Side-chain swaps in an antibody Fv directed at FliT

An arginine marked the site on the flagellar protein FliT, from the Terrabacteria group, where it stood at the edge of a mostly helical patch of leucines, glutamines and a phenylalanine. An antibody Fv was modified against this surface. All structures and changes in binding described here were calculated, and none was measured.

Target sequence, possibly a single domain: MSSDLDNLKMTYNRIYEVSLQIGQLIDRKLYSELVTFMNKKDQLLNEAGVLIEKLREKNEDVQSLTEICTKIQQQEQANIIALTSIRDEIKKELTKASKNTKLISAYSNTELKQGNILDYRQ

Starting Fv: VH: QVQLVESGPGRVKPSQTLSLTCTVSGDSISNSELWWNWIRQPAGKELEWIGRINNKGITYYNPSLKSRVTISVDRSKNEFSLTLNSVTAADTAVYFCGRSKRSESIDYWGQGTLVTVSS VL: AIQMTQSPSTLSASVGDRVTITCRASQDVVIFLAWYQQKPGKAPKLLIYDADKLESGVPTRFSGSGSGTEFTLTISSLQPDDFASYYCQQYLVYWTFGRGTKVEIK

Numbering ran sequentially along each chain. Antibody residues carry the prefix H: (heavy) or L: (light), and target residues carry none. In the starting model, the arginine, Arg28, formed a salt bridge with L:Asp50. CDR-L1 covered Leu25, Phe37 and the loop residue Leu30, while CDR-L3 followed the helix from Glu17 to Gln24. Each mutant was made from and compared with the template, the best design so far, which was initially the starting Fv.

The swaps L:V30L and L:L92I sharply lowered computed binding. L:Val30 in CDR-L1 had touched Leu25, Glu33 and Phe37, and L:Leu92 in CDR-L3 had touched Gln21, Gln24 and Phe37. The mutant could not be placed reliably on the target. Both swaps preserved hydrophobicity, so shape may have mattered around Phe37.

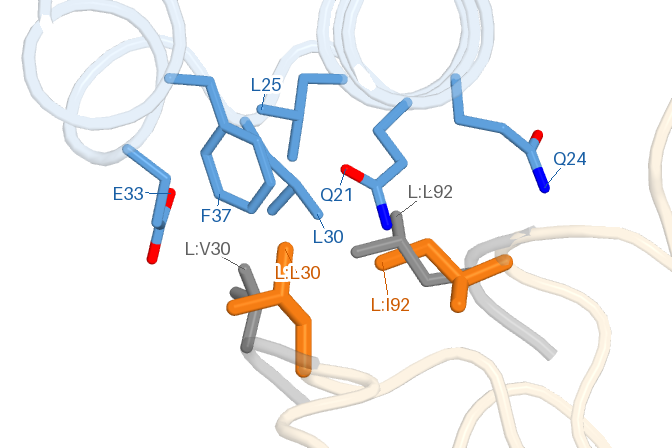
L:V30L and L:L92I with Gln21, Gln24, Leu25, Leu30, Glu33 and Phe37, showing old side chains in gray, new ones in orange and target residues in blue. Throughout, dashed lines are the polar contacts of just the one model drawn; the discussion ignores those that don't recur across predictions.

For H:R102D with L:I31Y, the predicted effect was strongly negative. H:Arg102 in CDR-H3 had grazed Asp27, and L:Ile31 in CDR-L1 had rested on Leu30. No dependable complex emerged. An aspartate could have repelled Asp27, although the bulkier tyrosine might also have been responsible.

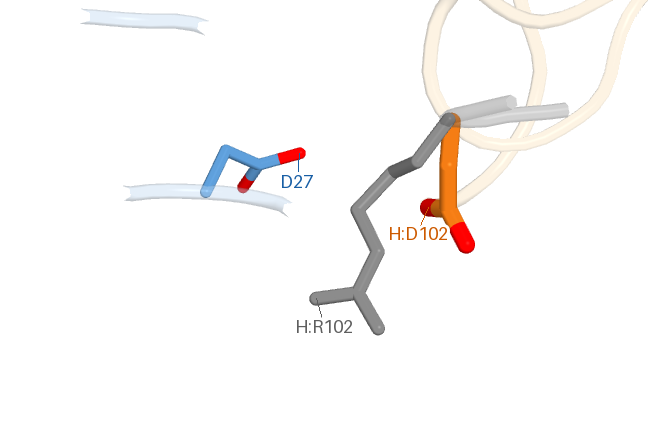
H:R102D near Asp27, with the mutant overlaid on the template's pose.

H:Y60R together with L:V93Y was expected to reduce affinity greatly. H:Tyr60 in CDR-H2 and L:Val93 in CDR-L3 had both met Leu20, with the valine also reaching Gln21. Placing a charge and a large ring beside this leucine may have disrupted the fit, but the resulting model was too uncertain to show how.

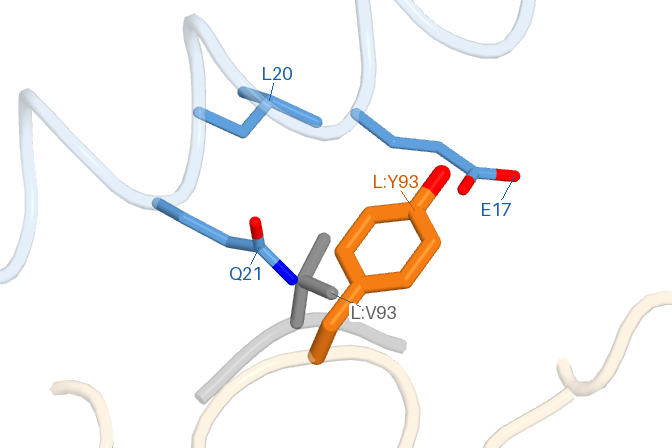
L:V93Y with Glu17, Leu20 and Gln21.

Computed binding fell steeply with L:Y91Q and L:Y94A, both in CDR-L3. L:Tyr91 had only brushed Gln24 and Arg28, whereas L:Tyr94 had lain against Glu17 and Leu20. Removing both rings plausibly cost contact surface and support for the loop, and the mutant had no well-defined binding position.

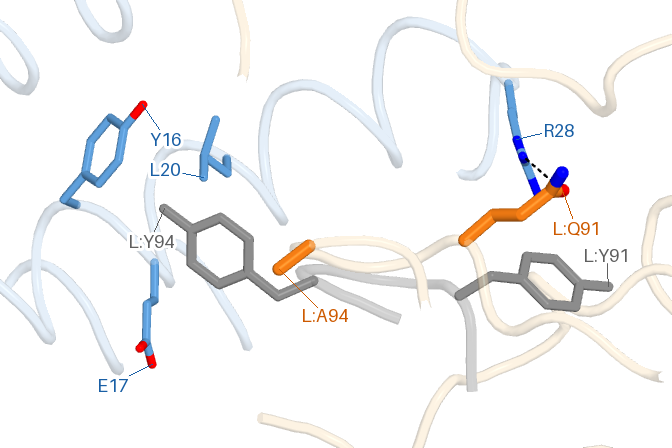
L:Y91Q and L:Y94A with Tyr16, Glu17, Leu20 and Arg28.

Combining H:Y60F with L:L92Y had a large negative predicted effect. The first swap removed a hydroxyl from the ring beside Leu20, and the second put a hydroxyl-bearing ring among Gln21, Gln24 and Phe37. Burying a polar group without a partner can be costly, but no trustworthy structure was obtained to test that explanation.

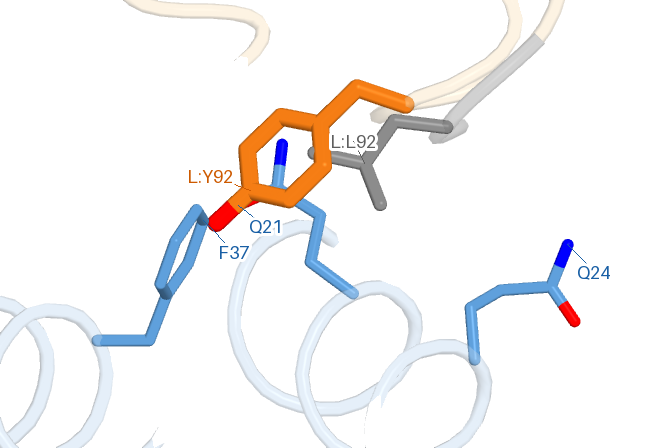
L:L92Y with Gln21, Gln24 and Phe37, with the mutant superimposed on the template's pose.

H:E104H and L:D28I were expected to reduce affinity substantially. H:Glu104 in CDR-H3 had made no lasting contact, while L:Asp28 in CDR-L1 had leaned on Phe37. Isoleucine might seem the better neighbour for a phenyl ring, yet the complex became uncertain. The original contacts offered no explanation.

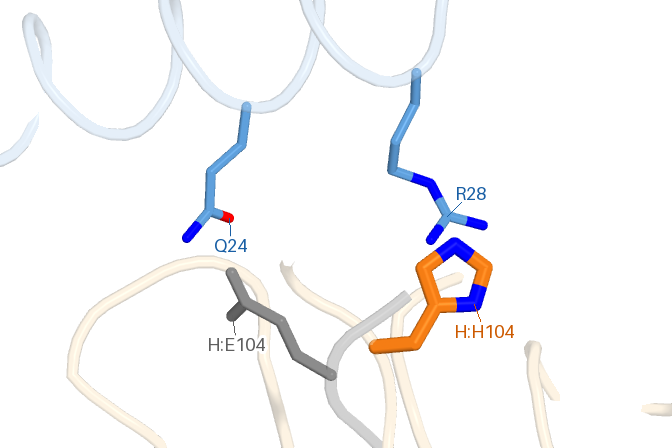
H:E104H with Gln24 and Arg28.

With L:F32I and L:Y94R, computed binding went down markedly. L:Phe32 in CDR-L1 had spanned Leu25, Arg28 and Leu30, a surface that isoleucine would probably cover less well. Arginine at L:94 could in principle have paired with Glu17, but no reliable arrangement supported that idea.

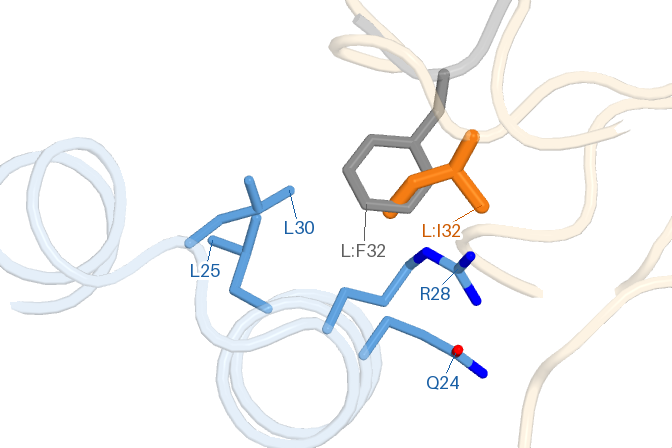
L:F32I with Gln24, Leu25, Arg28 and Leu30.

The predicted effect of L:D28L with L:I31V was heavily negative. These CDR-L1 swaps put another hydrophobic residue beside Phe37 and shortened the side chain facing Leu30. The Fv again lacked a credible placement. Since both replacements of L:Asp28 accompanied losses, the aspartate may have helped to shape its loop.

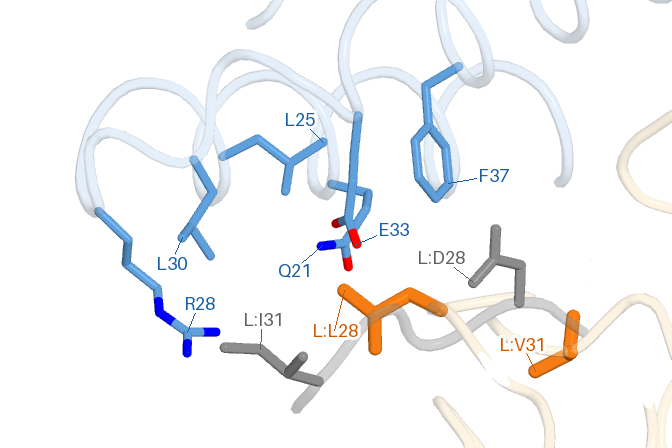
L:D28L and L:I31V with Gln21, Leu25, Arg28, Leu30, Glu33 and Phe37.

Pairing H:E104S with L:Y94F sent computed binding far down. The glutamate had no persistent target partner, and phenylalanine retained the ring that had met Glu17 and Leu20. A role for the lost hydroxyl was possible, but the contacts did not explain why such modest swaps left the complex unresolved.

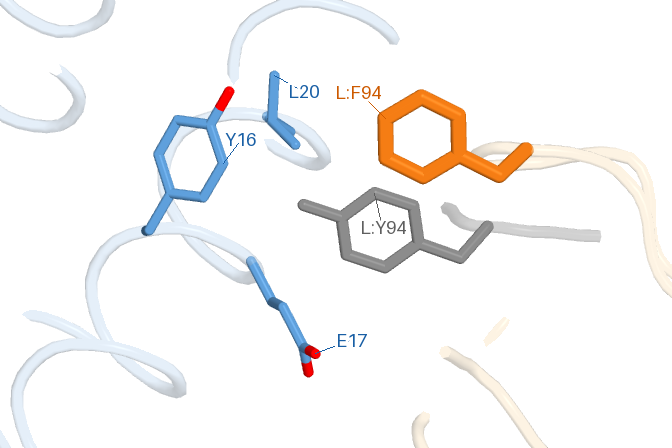
L:Y94F with Tyr16, Glu17 and Leu20.

L:F32L combined with L:L92P was expected to reduce affinity severely. The swaps removed the ring over Leu25, Arg28 and Leu30 and shortened the side chain reaching Gln21, Gln24 and Phe37. Proline could also have distorted CDR-L3. No convincing bound structure remained.

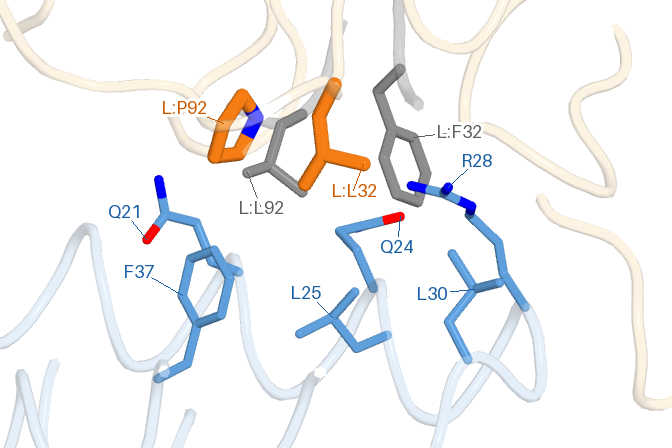
L:L92P and L:F32L with Gln21, Gln24, Leu25, Arg28, Leu30 and Phe37.

A large drop in computed binding followed L:V30L with L:V93I. Each valine gained a carbon, one beside Leu25, Glu33 and Phe37, the other beside Leu20 and Gln21. The position of the Fv became doubtful, as it had whenever either valine was enlarged, suggesting limited room at one or both sites.

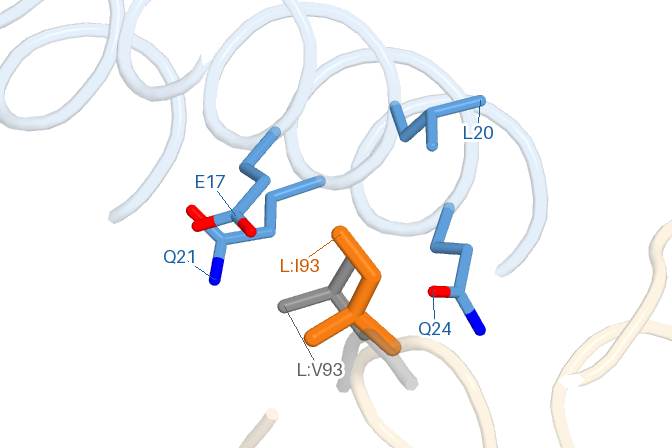
L:V93I with Glu17, Leu20, Gln21 and Gln24.

For L:D50Y and L:Y94M, the predicted effect was again very negative. Tyrosine could not reproduce the salt bridge from L:Asp50 in CDR-L2 to Arg28, and methionine replaced the ring against Glu17 and Leu20 with a flexible chain. Either loss could have accounted for the poorly defined complex. The starting Fv remained the template.

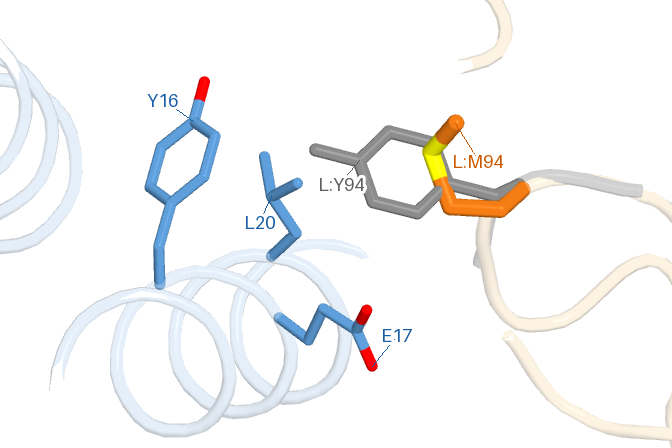
L:Y94M with Tyr16, Glu17 and Leu20, with the mutant laid over the template's pose.

H:E104Y with L:L92F was expected to enhance affinity greatly, and this mutant became the template. Where the glutamate had made no stable contact, H:Tyr104 lay against Arg28 and hydrogen-bonded to it. L:Phe92 kept the leucine's contacts with Gln21, Gln24 and Phe37, extended to Leu25 and made a backbone hydrogen bond to Gln24. H:Ser103 also came to rest against Asp27.

Tyrosine probably suited Arg28 by offering a broad face and a polar tip at a reach that histidine and serine lacked. Phenylalanine appeared to fill the hydrophobic space at L:92 more completely than the aliphatic residues, without the hydroxyl of tyrosine. Neither swap was tested alone, so the credit remained shared.

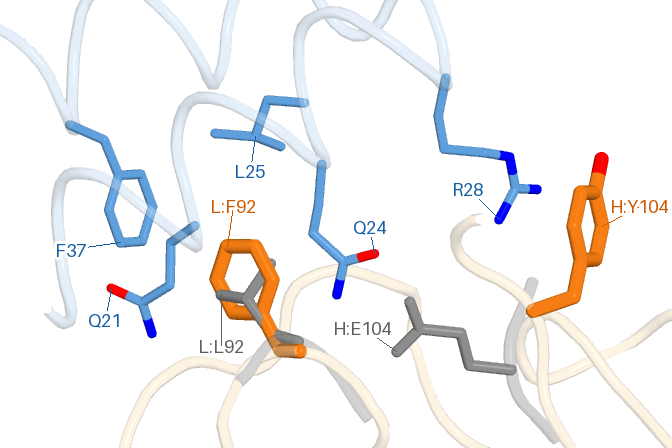
L:L92F and H:E104Y with Gln21, Gln24, Leu25, Arg28 and Phe37.

Computed binding went up with H:S105P and L:I31K, and both were carried into the new template. Neither serine nor proline at H:105 in CDR-H3 held a contact with the target. L:Lys31 retained the contact with Leu30 but brought a positive charge near Arg28. Elsewhere, H:Ser103 shifted its packing from Asp27 to Gln24, and the L:Val93 backbone gained a hydrogen bond to Gln24. Contacts of L:Val93 with Glu17 and of L:Tyr94 with Leu20 were lost. Proline may have steadied CDR-H3, but the contacts did not clearly explain the gain.

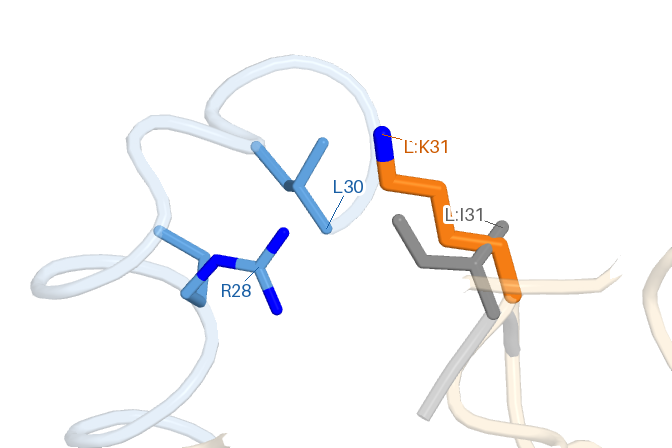
L:I31K with Arg28 and Leu30.

The predicted effect of L:V30I with L:F92W was negative. L:Ile30 kept Glu33 but lost the valine's contacts with Leu25 and Phe37, while L:Trp92 touched the same residues as phenylalanine. L:Asp28 also parted from Phe37, and L:Phe32 from Leu25. The extra bulk seemed to have pushed CDR-L1 off the hydrophobic patch. A new hydrogen bond from H:Tyr60 to Gln75 and renewed contact between L:Tyr94 and Leu20 evidently did not compensate.

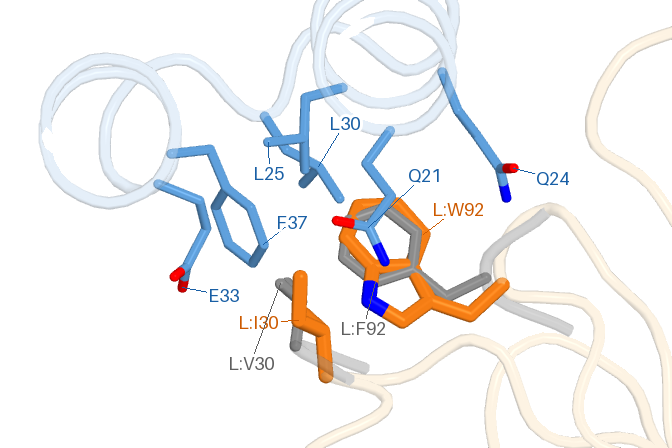
L:F92W and L:V30I with Gln21, Gln24, Leu25, Leu30, Glu33 and Phe37.

H:R102Q and H:S103L, adjacent in CDR-H3, were expected to reduce affinity considerably. In the template, H:Arg102 formed a salt bridge with Asp27, whereas glutamine found no lasting partner. H:Ser103 had hydrogen-bonded to Asp27 and made a backbone hydrogen bond to Arg28. Leucine touched Gln24 and Asp27 but made neither bond. L:Val93 regained Glu17 while losing its backbone bond to Gln24. The loss of this polar network was the likely cause.

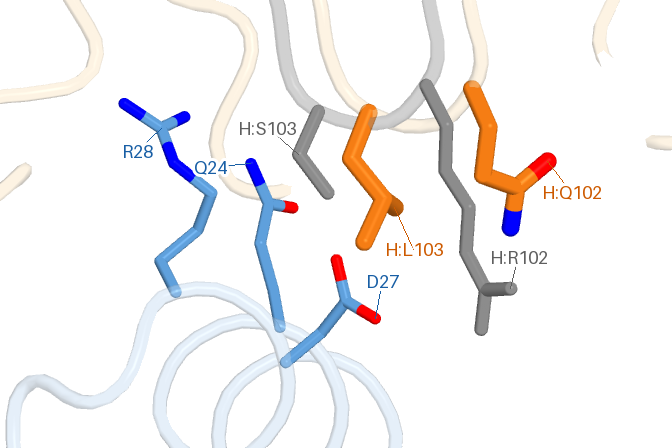
H:S103L and H:R102Q with Gln24, Asp27 and Arg28.

With H:R102L and L:F32V, computed binding went down. Leucine still touched Asp27 but could not form the salt bridge. L:Phe32 had covered Gln24, Leu25, Arg28 and Leu30, whereas valine only skimmed Gln24 and Leu30. Both changes echoed earlier mutants, consistent with a preference for positive charge at H:102 and a broad ring at L:32.

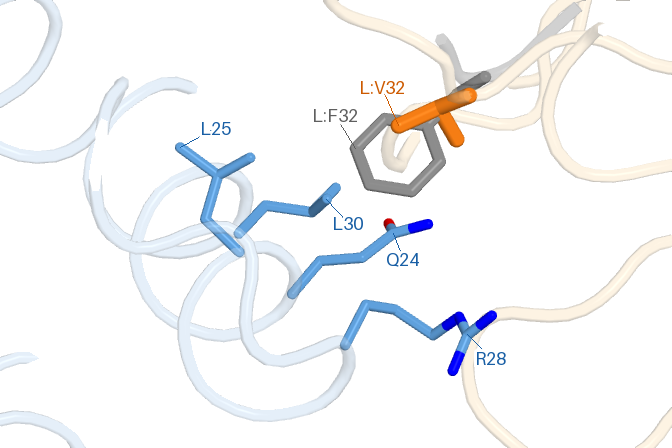
L:F32V with Gln24, Leu25, Arg28 and Leu30.

The best design overall therefore carried H:E104Y, H:S105P, L:I31K and L:L92F. Its interface was modelled with confidence, and its computed binding was much stronger than that of the starting Fv.

Final Fv: VH: QVQLVESGPGRVKPSQTLSLTCTVSGDSISNSELWWNWIRQPAGKELEWIGRINNKGITYYNPSLKSRVTISVDRSKNEFSLTLNSVTAADTAVYFCGRSKRSYPIDYWGQGTLVTVSS VL: AIQMTQSPSTLSASVGDRVTITCRASQDVVKFLAWYQQKPGKAPKLLIYDADKLESGVPTRFSGSGSGTEFTLTISSLQPDDFASYYCQQYFVYWTFGRGTKVEIK

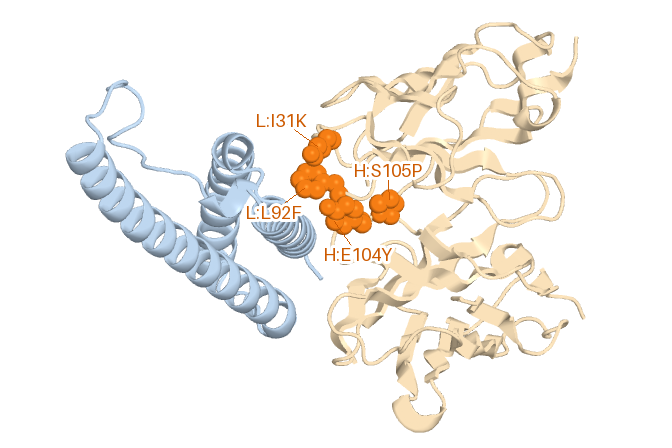
The final complex, with FliT in pale blue, the Fv in pale orange and side chains that differ from the start as orange spheres.

Taken together, the predictions favored closely fitted hydrophobic side chains over Leu25, Leu30 and Phe37, namely phenylalanine at L:32 and L:92 and a small valine at L:30. Around Arg28 they favored an aspartate at L:50 and a tyrosine at H:104. Asp27 was best served by arginine at H:102 and serine at H:103, and Gln24 by backbone hydrogen bonds from CDR-L3. Toward Glu17 and Leu20, the preferred design kept L:Val93, L:Tyr94 and H:Tyr60.

The predictions argued against enlarging either valine, shrinking L:Phe32, replacing L:Tyr94, making L:Asp28 hydrophobic or removing the charged partners of Asp27 and Arg28. At L:92, mutants with an added hydroxyl or a larger ring also fared poorly. Because every mutant contained a pair of swaps, these preferences were inferences, strongest where the modelled contacts and repeated outcomes agreed.